A binder for this site on the UPF0122 protein DEO89_03575, from Eubacteriales, faces two kinds of chemistry at once. Leucines and aromatic rings offer a greasy surface to cover, but lysines and other charged residues lie close by, and burying a charge without a partner is costly.

The target sequence: MDEIVRLSYLYDFYGPLLKEKQRQIFENYVLDDYSLSEIAGEYGMTRQGVHDIVKRSSEKLEEYESKLKLYRRFQGARERLEKVEELVRGEDLQNAEKIRSLTHEVYEML

The starting nanobody: QVQLQESGGGLVQAGGSLRLSCAASGSISSIDEAGWYRQAPGKQREFVAISAHGYSLYAGSVKGRFTISRDNAKNTVYLQMNSLEPEDTAVYYCNVEIDDKRYWGQGTQVTVSA

Computed backbone of the complex, before any changes:
Amino acid sequence: MDEIVRLSYLYDFYGPLLKEKQRQIFENYVLDDYSLSEIAGEYGMTRQGVHDIVKRSSEKLEEYESKLKLYRRFQGARERLEKVEELVRGEDLQNAEKIRSLTHEVYEML
Amino acid sequence: QVQLQESGGGLVQAGGSLRLSCAASGSISSIDEAGWYRQAPGKQREFVAISAHGYSLYAGSVKGRFTISRDNAKNTVYLQMNSLEPEDTAVYYCNVEIDDKRYWGQGTQVTVSA
């Protein structure tokens, strides 16, 4: 798993719990692909200061995940749905299309 | 400097309601984050609810039944617990973050009988 991809998922679950400035800077860096230097210029900060906020925000998101485990539960649901799709593909089931549709809906909802 | 005092715990029948309070005292600028955790006998402490910056998250087992809230004028955090089940039996702890420092209460016992 790419670390940026993981952080993006964690942000989807926990981002609103961050302080506003941390949230804004984190979004710019992780989601909007701005460089540390670009963010530093925009906020009147040093590049190191921006880096420190991103690091602390990432640590806070991981702390929330260690306590709440919402991303781990999401991953577990995805794994189970993948196994159901394999079973449907490999068997002659009367409801195969419906099962595939329902599992896809669960996956998209998570 | 900052001290937390939980209250409102007790014995209640399944299906009943309780409201827990967590009063913060001392040198308090503002509560950045508030949360409730619980620990049943023989189990690890687990997350119940958290609130920060107008946003709240709940453990799946309590979502729809429990509501975290606060009164900033009184520096008090609440947990409204409705439709209580025997599985909700635990010691409930409040937790707040103030000026990048985290504080925990002593806990209050909640017992839900069938």

Residues are numbered sequentially along each chain, not by an antibody scheme. All structures and outcomes here were computed, not measured. Each mutant carried replacements in the nanobody, was built on the best design so far, and was compared with it.

## I50D, E97L and D100F

In CDR2, I50 rested against the target's L17 and Y64. In CDR3, E97 and D100 formed salt bridges with the target's K60 and K19. Replacing all three was likely a major setback, and no reliable binding pose emerged. Putting a charge against a greasy surface and removing salt bridges could both have hurt.

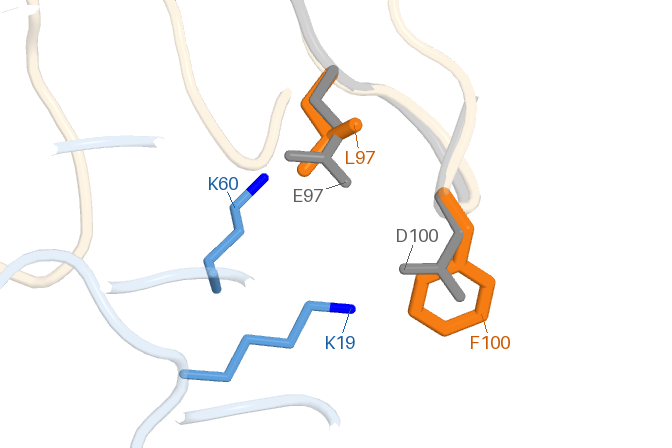
D100F and E97L laid onto the earlier design's pose near target K19 and K60, with old side chains gray, new ones orange and target residues blue. In every panel, a dashed line is a polar contact in that particular model; some don't hold up in repeat predictions, and the text doesn't count them.

## I50M

Here I50M was examined alone, at the contact with target L17 and Y64. Predicted binding was diminished, and the pose became uncertain. Methionine is also hydrophobic, so its longer, more flexible shape may have been the problem.

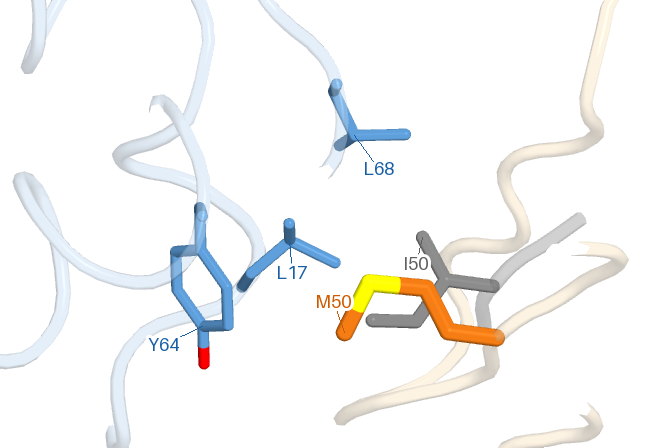
I50M beside target L17, Y64 and L68.

## R102K

R102, in CDR3, sat near the like charges of target K60 and K67. The R102K mutant's predicted affinity was about maintained. The lysine formed a salt bridge with target E63 but stayed close to K67, so lingering repulsion may have limited any benefit. The replacement was not kept.

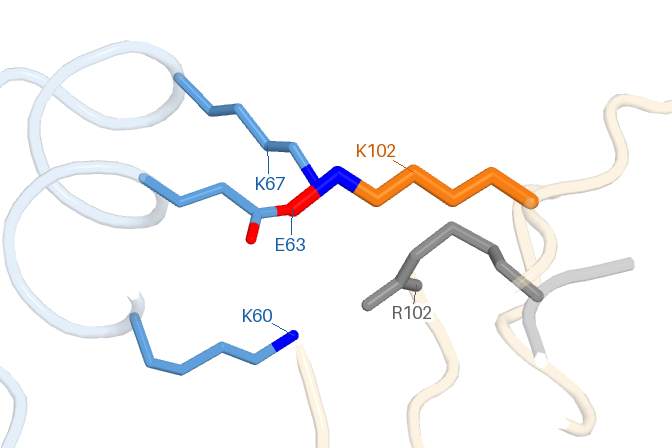
R102K with target K60, E63 and K67.

## L57W, E97Y and D100N

L57, in CDR2, touched target Y14, L17 and L68, while E97 and D100 paired with target lysines. Predicted affinity for this mutant went down sharply, with no dependable pose. Losing both acids is a plausible cause, though tryptophan's bulk could also have contributed.

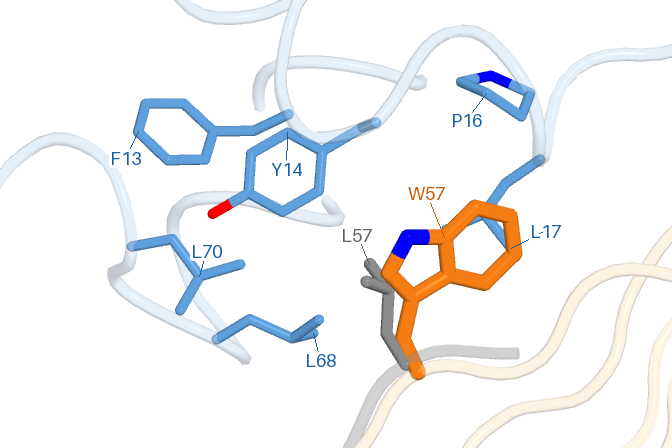
L57W laid onto the earlier design's pose, among target F13, Y14, P16, L17, L68 and L70.

## E33L, I50T and R102K

E33, in CDR1, made a salt bridge with target K60 and a hydrogen bond to target Y64. I50 also touched Y64, and R102 lay near target lysines. The combination was likely a severe setback, leaving the pose unresolved. Since R102K alone had been neutral, suspicion falls on the loss of E33's polar contacts or I50's hydrophobic bulk.

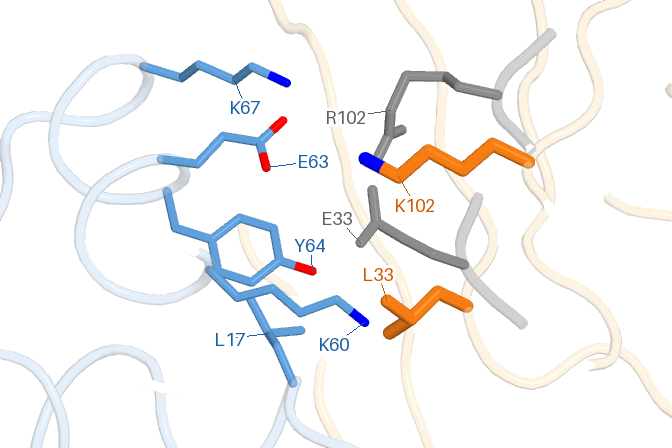
E33L and R102K near target L17, K60, E63, Y64 and K67.

## Y55W

Y55W changed a CDR2 ring that lay against target P16 and L17. Modelled binding was weakened. The tryptophan still touched P16 but lost L17, suggesting that the larger ring fitted this spot less well.

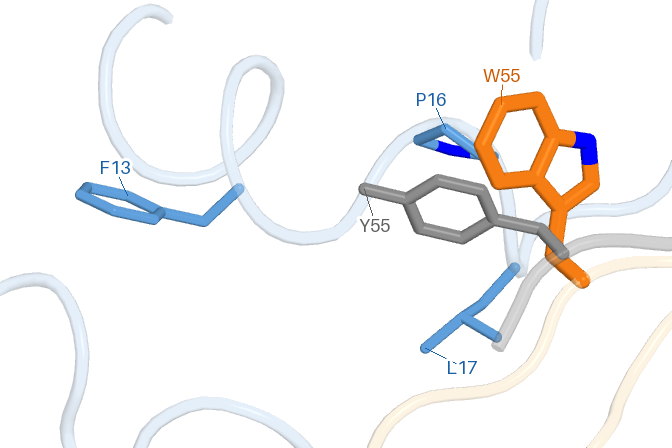
Y55W beside target F13, P16 and L17.

## A52I, H53V and E97W

In CDR2, A52 touched target L17, and H53 lay along the target loop residues L18 and K19. E97 paired with target K60. This mutant's predicted affinity decreased greatly, and it could not be placed with confidence. Crowding at 52, a poor fit at 53 and the lost salt bridge were all possible causes.

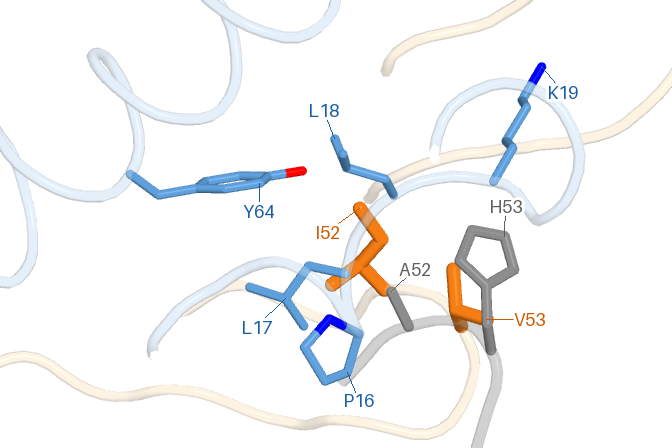
H53V and A52I near target P16, L17, L18, K19 and Y64.

## H53I

H53I changed only the residue against target L18 and K19. Predicted affinity went down steeply, and no convincing pose remained. Isoleucine branches close to the backbone and cannot hydrogen bond through its side chain, and either trait might suit this loop poorly.

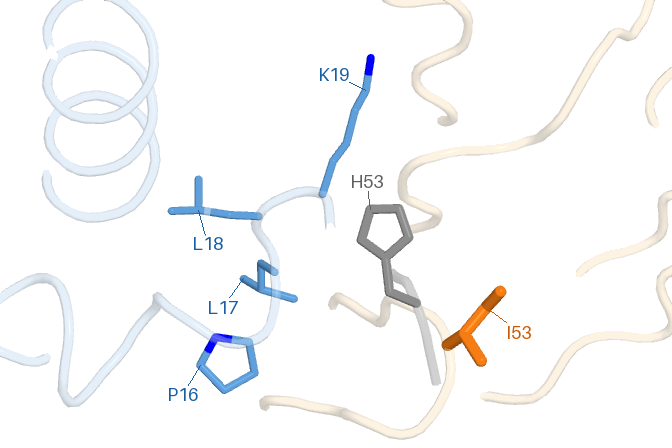
H53I with target P16, L17, L18 and K19.

## I50L, H53W and Y55V

These CDR2 positions together covered target P16 through K19, plus Y64. The set was likely a setback, though the mutant kept a pose. L50 retained isoleucine's partners, W53 touched target L17 and K19 but not L18, and V55 touched only L17. The nanobody's D100 also met target R56. Poorer coverage of P16 and L18 may explain the decline.

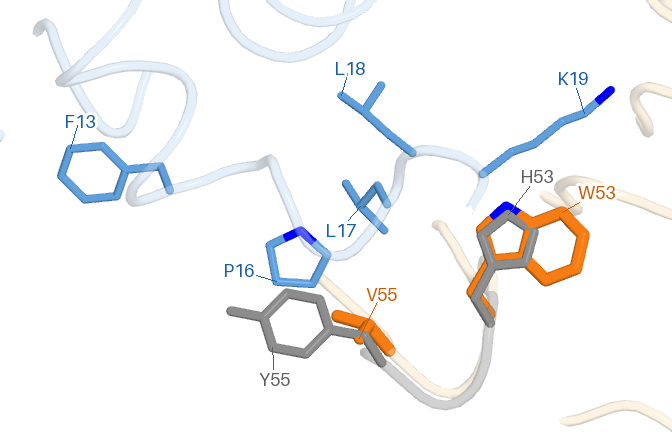
H53W and Y55V beside target F13, P16, L17, L18 and K19.

## A52L, Y55V and R102Y

A52 and Y55 both touched target L17, Y55 also reached P16, and R102 sat near target K60 and K67. Computed binding was greatly diminished by these replacements, with no trustworthy pose. Leucine may have been too large for alanine's space, but its effect was not isolated.

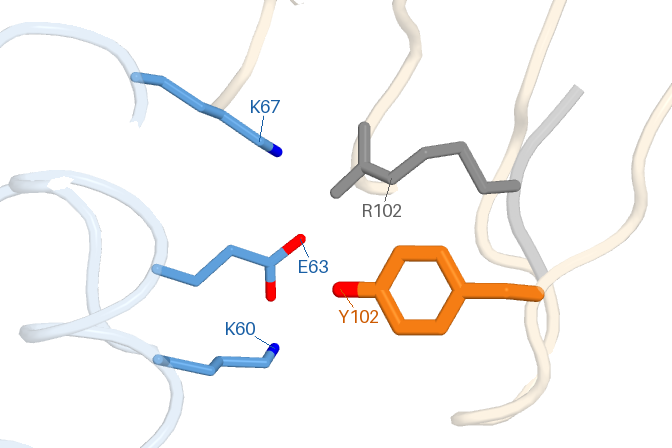
R102Y near target K60, E63 and K67.

## A52Y, H53Q and L57D

A52 touched target L17, H53 touched L18 and K19, and L57 covered Y14, L17 and L68. The mutant's expected affinity decreased drastically, and its pose was uncertain. A large ring at 52 or a charge on the hydrophobic patch under 57 could account for that.

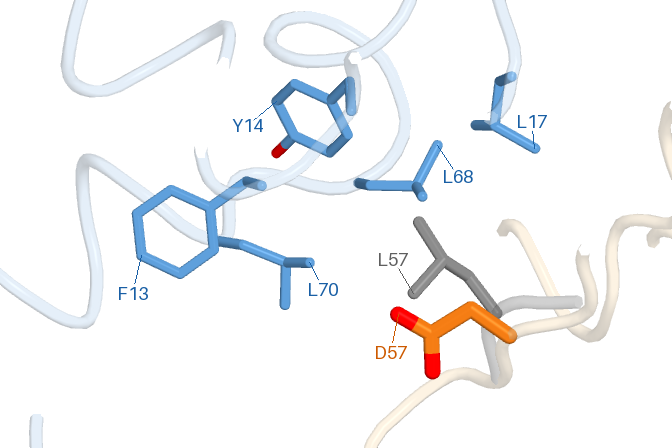
L57D laid onto the earlier design's pose, among target F13, Y14, L17, L68 and L70.

## R102A

R102A removed the positive charge near target K60 and K67. Predicted affinity went up, and this became the best design so far. The alanine made no lasting contact, but the rest of the nanobody adjusted. E33 gained a salt bridge with target K67, I50 took over the L68 contact from L57, and E97 came near the like charge of target E63. Relief of repulsion is the likely benefit, which would fit the lack of gain from lysine.

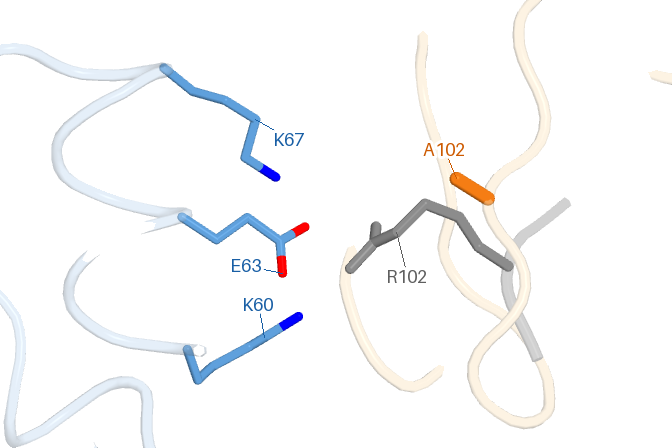
R102A with target K60, E63 and K67.

## D100I

In the R102A design, D100 only grazed target R56. D100I was likely a wash, and was not kept. The isoleucine had no stable contact, suggesting that this position now contributed little.

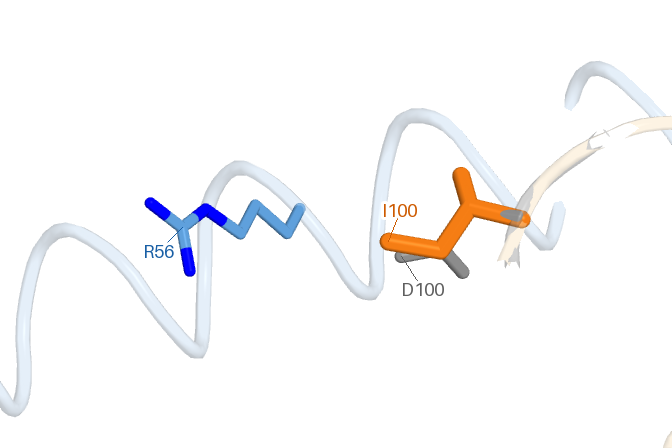
D100I near target R56.

## A52L, H53I and L57M

A52 touched target L17, and L57 touched Y14 and L17. H53, still against target L18 and K19, now also hydrogen bonded to the L17 backbone. Predicted binding was severely diminished, with no reliable pose. H53I had been damaging alone, so it may have been enough to cause this.

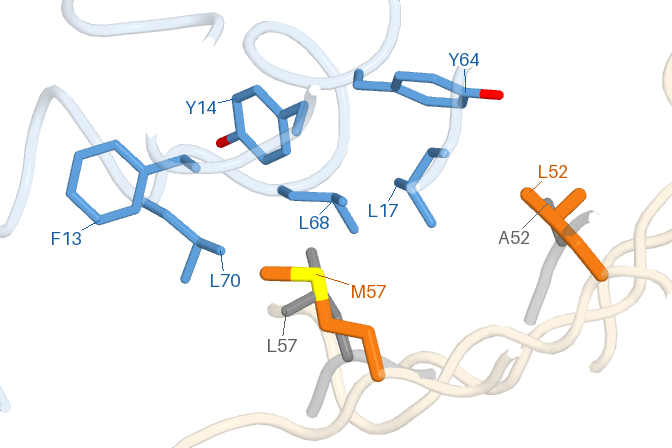
L57M and A52L near target F13, Y14, L17, Y64, L68 and L70.

## A52F, Y55V and L57W

All three original residues touched target L17, with Y55 also on P16 and L57 on Y14. The mutant's modelled affinity decreased sharply, and its placement was unclear. Two added rings may have overcrowded the surface around L17.

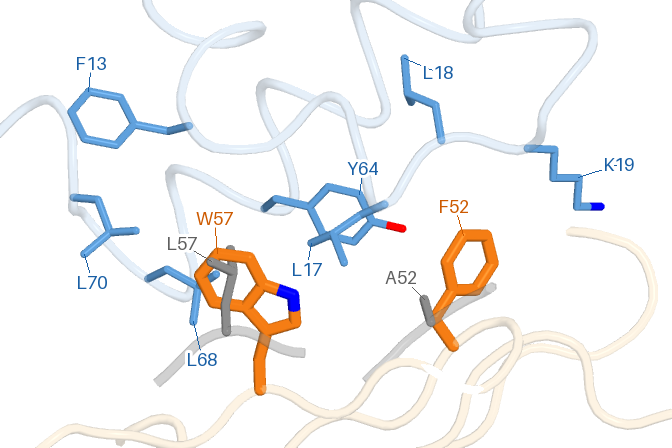
L57W and A52F among target F13, L17, L18, K19, Y64, L68 and L70.

## H53Q, L57M and A59I

H53 lay on target L18 and K19 and bonded to the L17 backbone, L57 touched Y14 and L17, and A59 had no lasting contact. Predicted affinity went up, making this mutant, which retained R102A, the best design so far.

Q53 stayed against L18 and K19 without the backbone bond. M57 added target L68 to leucine's contacts, and I59 brushed target K67 and L68. Elsewhere in the nanobody, D32 gained a salt bridge with K19 and Y37 a hydrogen bond to K67. E33 lost its K67 bridge and its packing against Y64, and I50 lost L17. The new polar contacts and fuller coverage of L68 may have outweighed these losses, but no single replacement can take the credit.

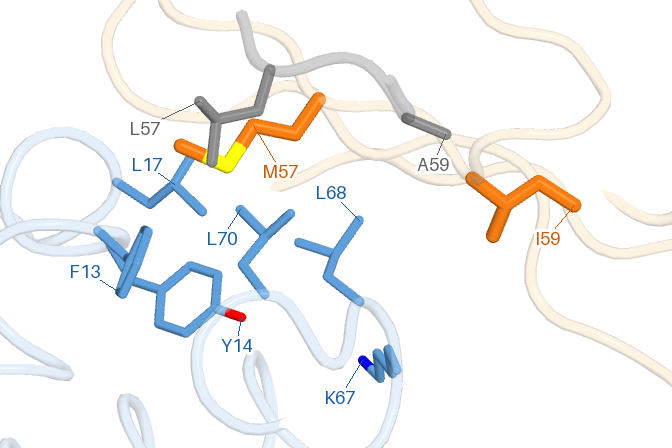
L57M and A59I with target F13, Y14, L17, K67, L68 and L70.

## S30T, Y55V and M57Y

S30, in CDR1, made no lasting contact. Y55 now touched only target P16, and M57 covered Y14, L17 and L68. The three replacements were likely an improvement, and were kept. T30 stayed clear of the target, while V55 touched both P16 and L17. Y57 kept methionine's partners, reached target L70 and hydrogen bonded to the backbone of target F13. Tyrosine's ring and hydroxyl offer an appealing explanation, although M57Y was never tried alone.

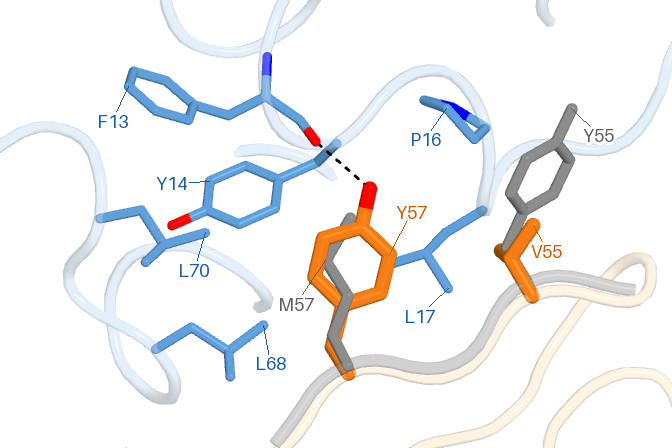
M57Y and Y55V beside target F13, Y14, P16, L17, L68 and L70.

## What the target wants

That last mutant was the best overall, with a confidently modelled interface and far better predicted binding than the start. It carried S30T, H53Q, Y55V, L57Y, A59I and R102A.

Its sequence: QVQLQESGGGLVQAGGSLRLSCAASGSISTIDEAGWYRQAPGKQREFVAISAQGVSYYIGSVKGRFTISRDNAKNTVYLQMNSLEPEDTAVYYCNVEIDDKAYWGQGTQVTVSA

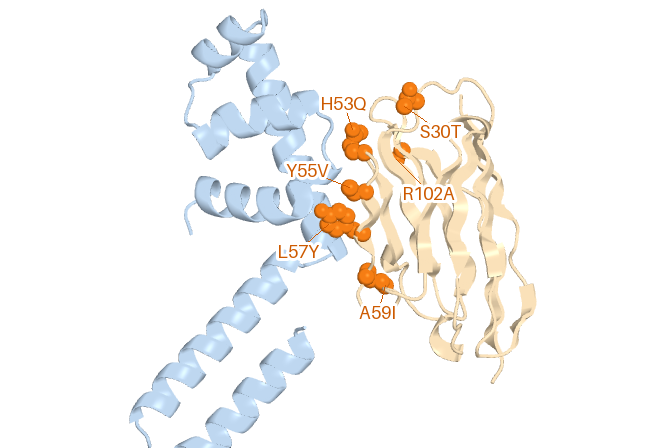
The final complex, with the target pale blue, the nanobody pale orange and side chains that differ from the start as orange spheres.

The predictions favor a closely fitted, mostly hydrophobic CDR2. That means isoleucine at 50 against target Y64, alanine at 52 against L17, and valine or tyrosine at 55 near P16. Histidine or glutamine suited 53, beside target L18 and K19. The best design used tyrosine at 57 to cover target Y14, L17, L68 and L70 while bonding to the F13 backbone.

Around that core, they favor acids facing the target's positive charges: D32 with K19, E33 with K60, and E97 with R56 and K60. The nanobody's framework helps too, with Y37 and F47 meeting target K67 and L68. Position 102 did best small and uncharged.

The clearest things to avoid are methionine at 50, isoleucine at 53, tryptophan at 55 and a positive charge at 102. Enlarging A52 or removing the acid at 33 or 97 always came with large predicted losses, though only in combination with other replacements.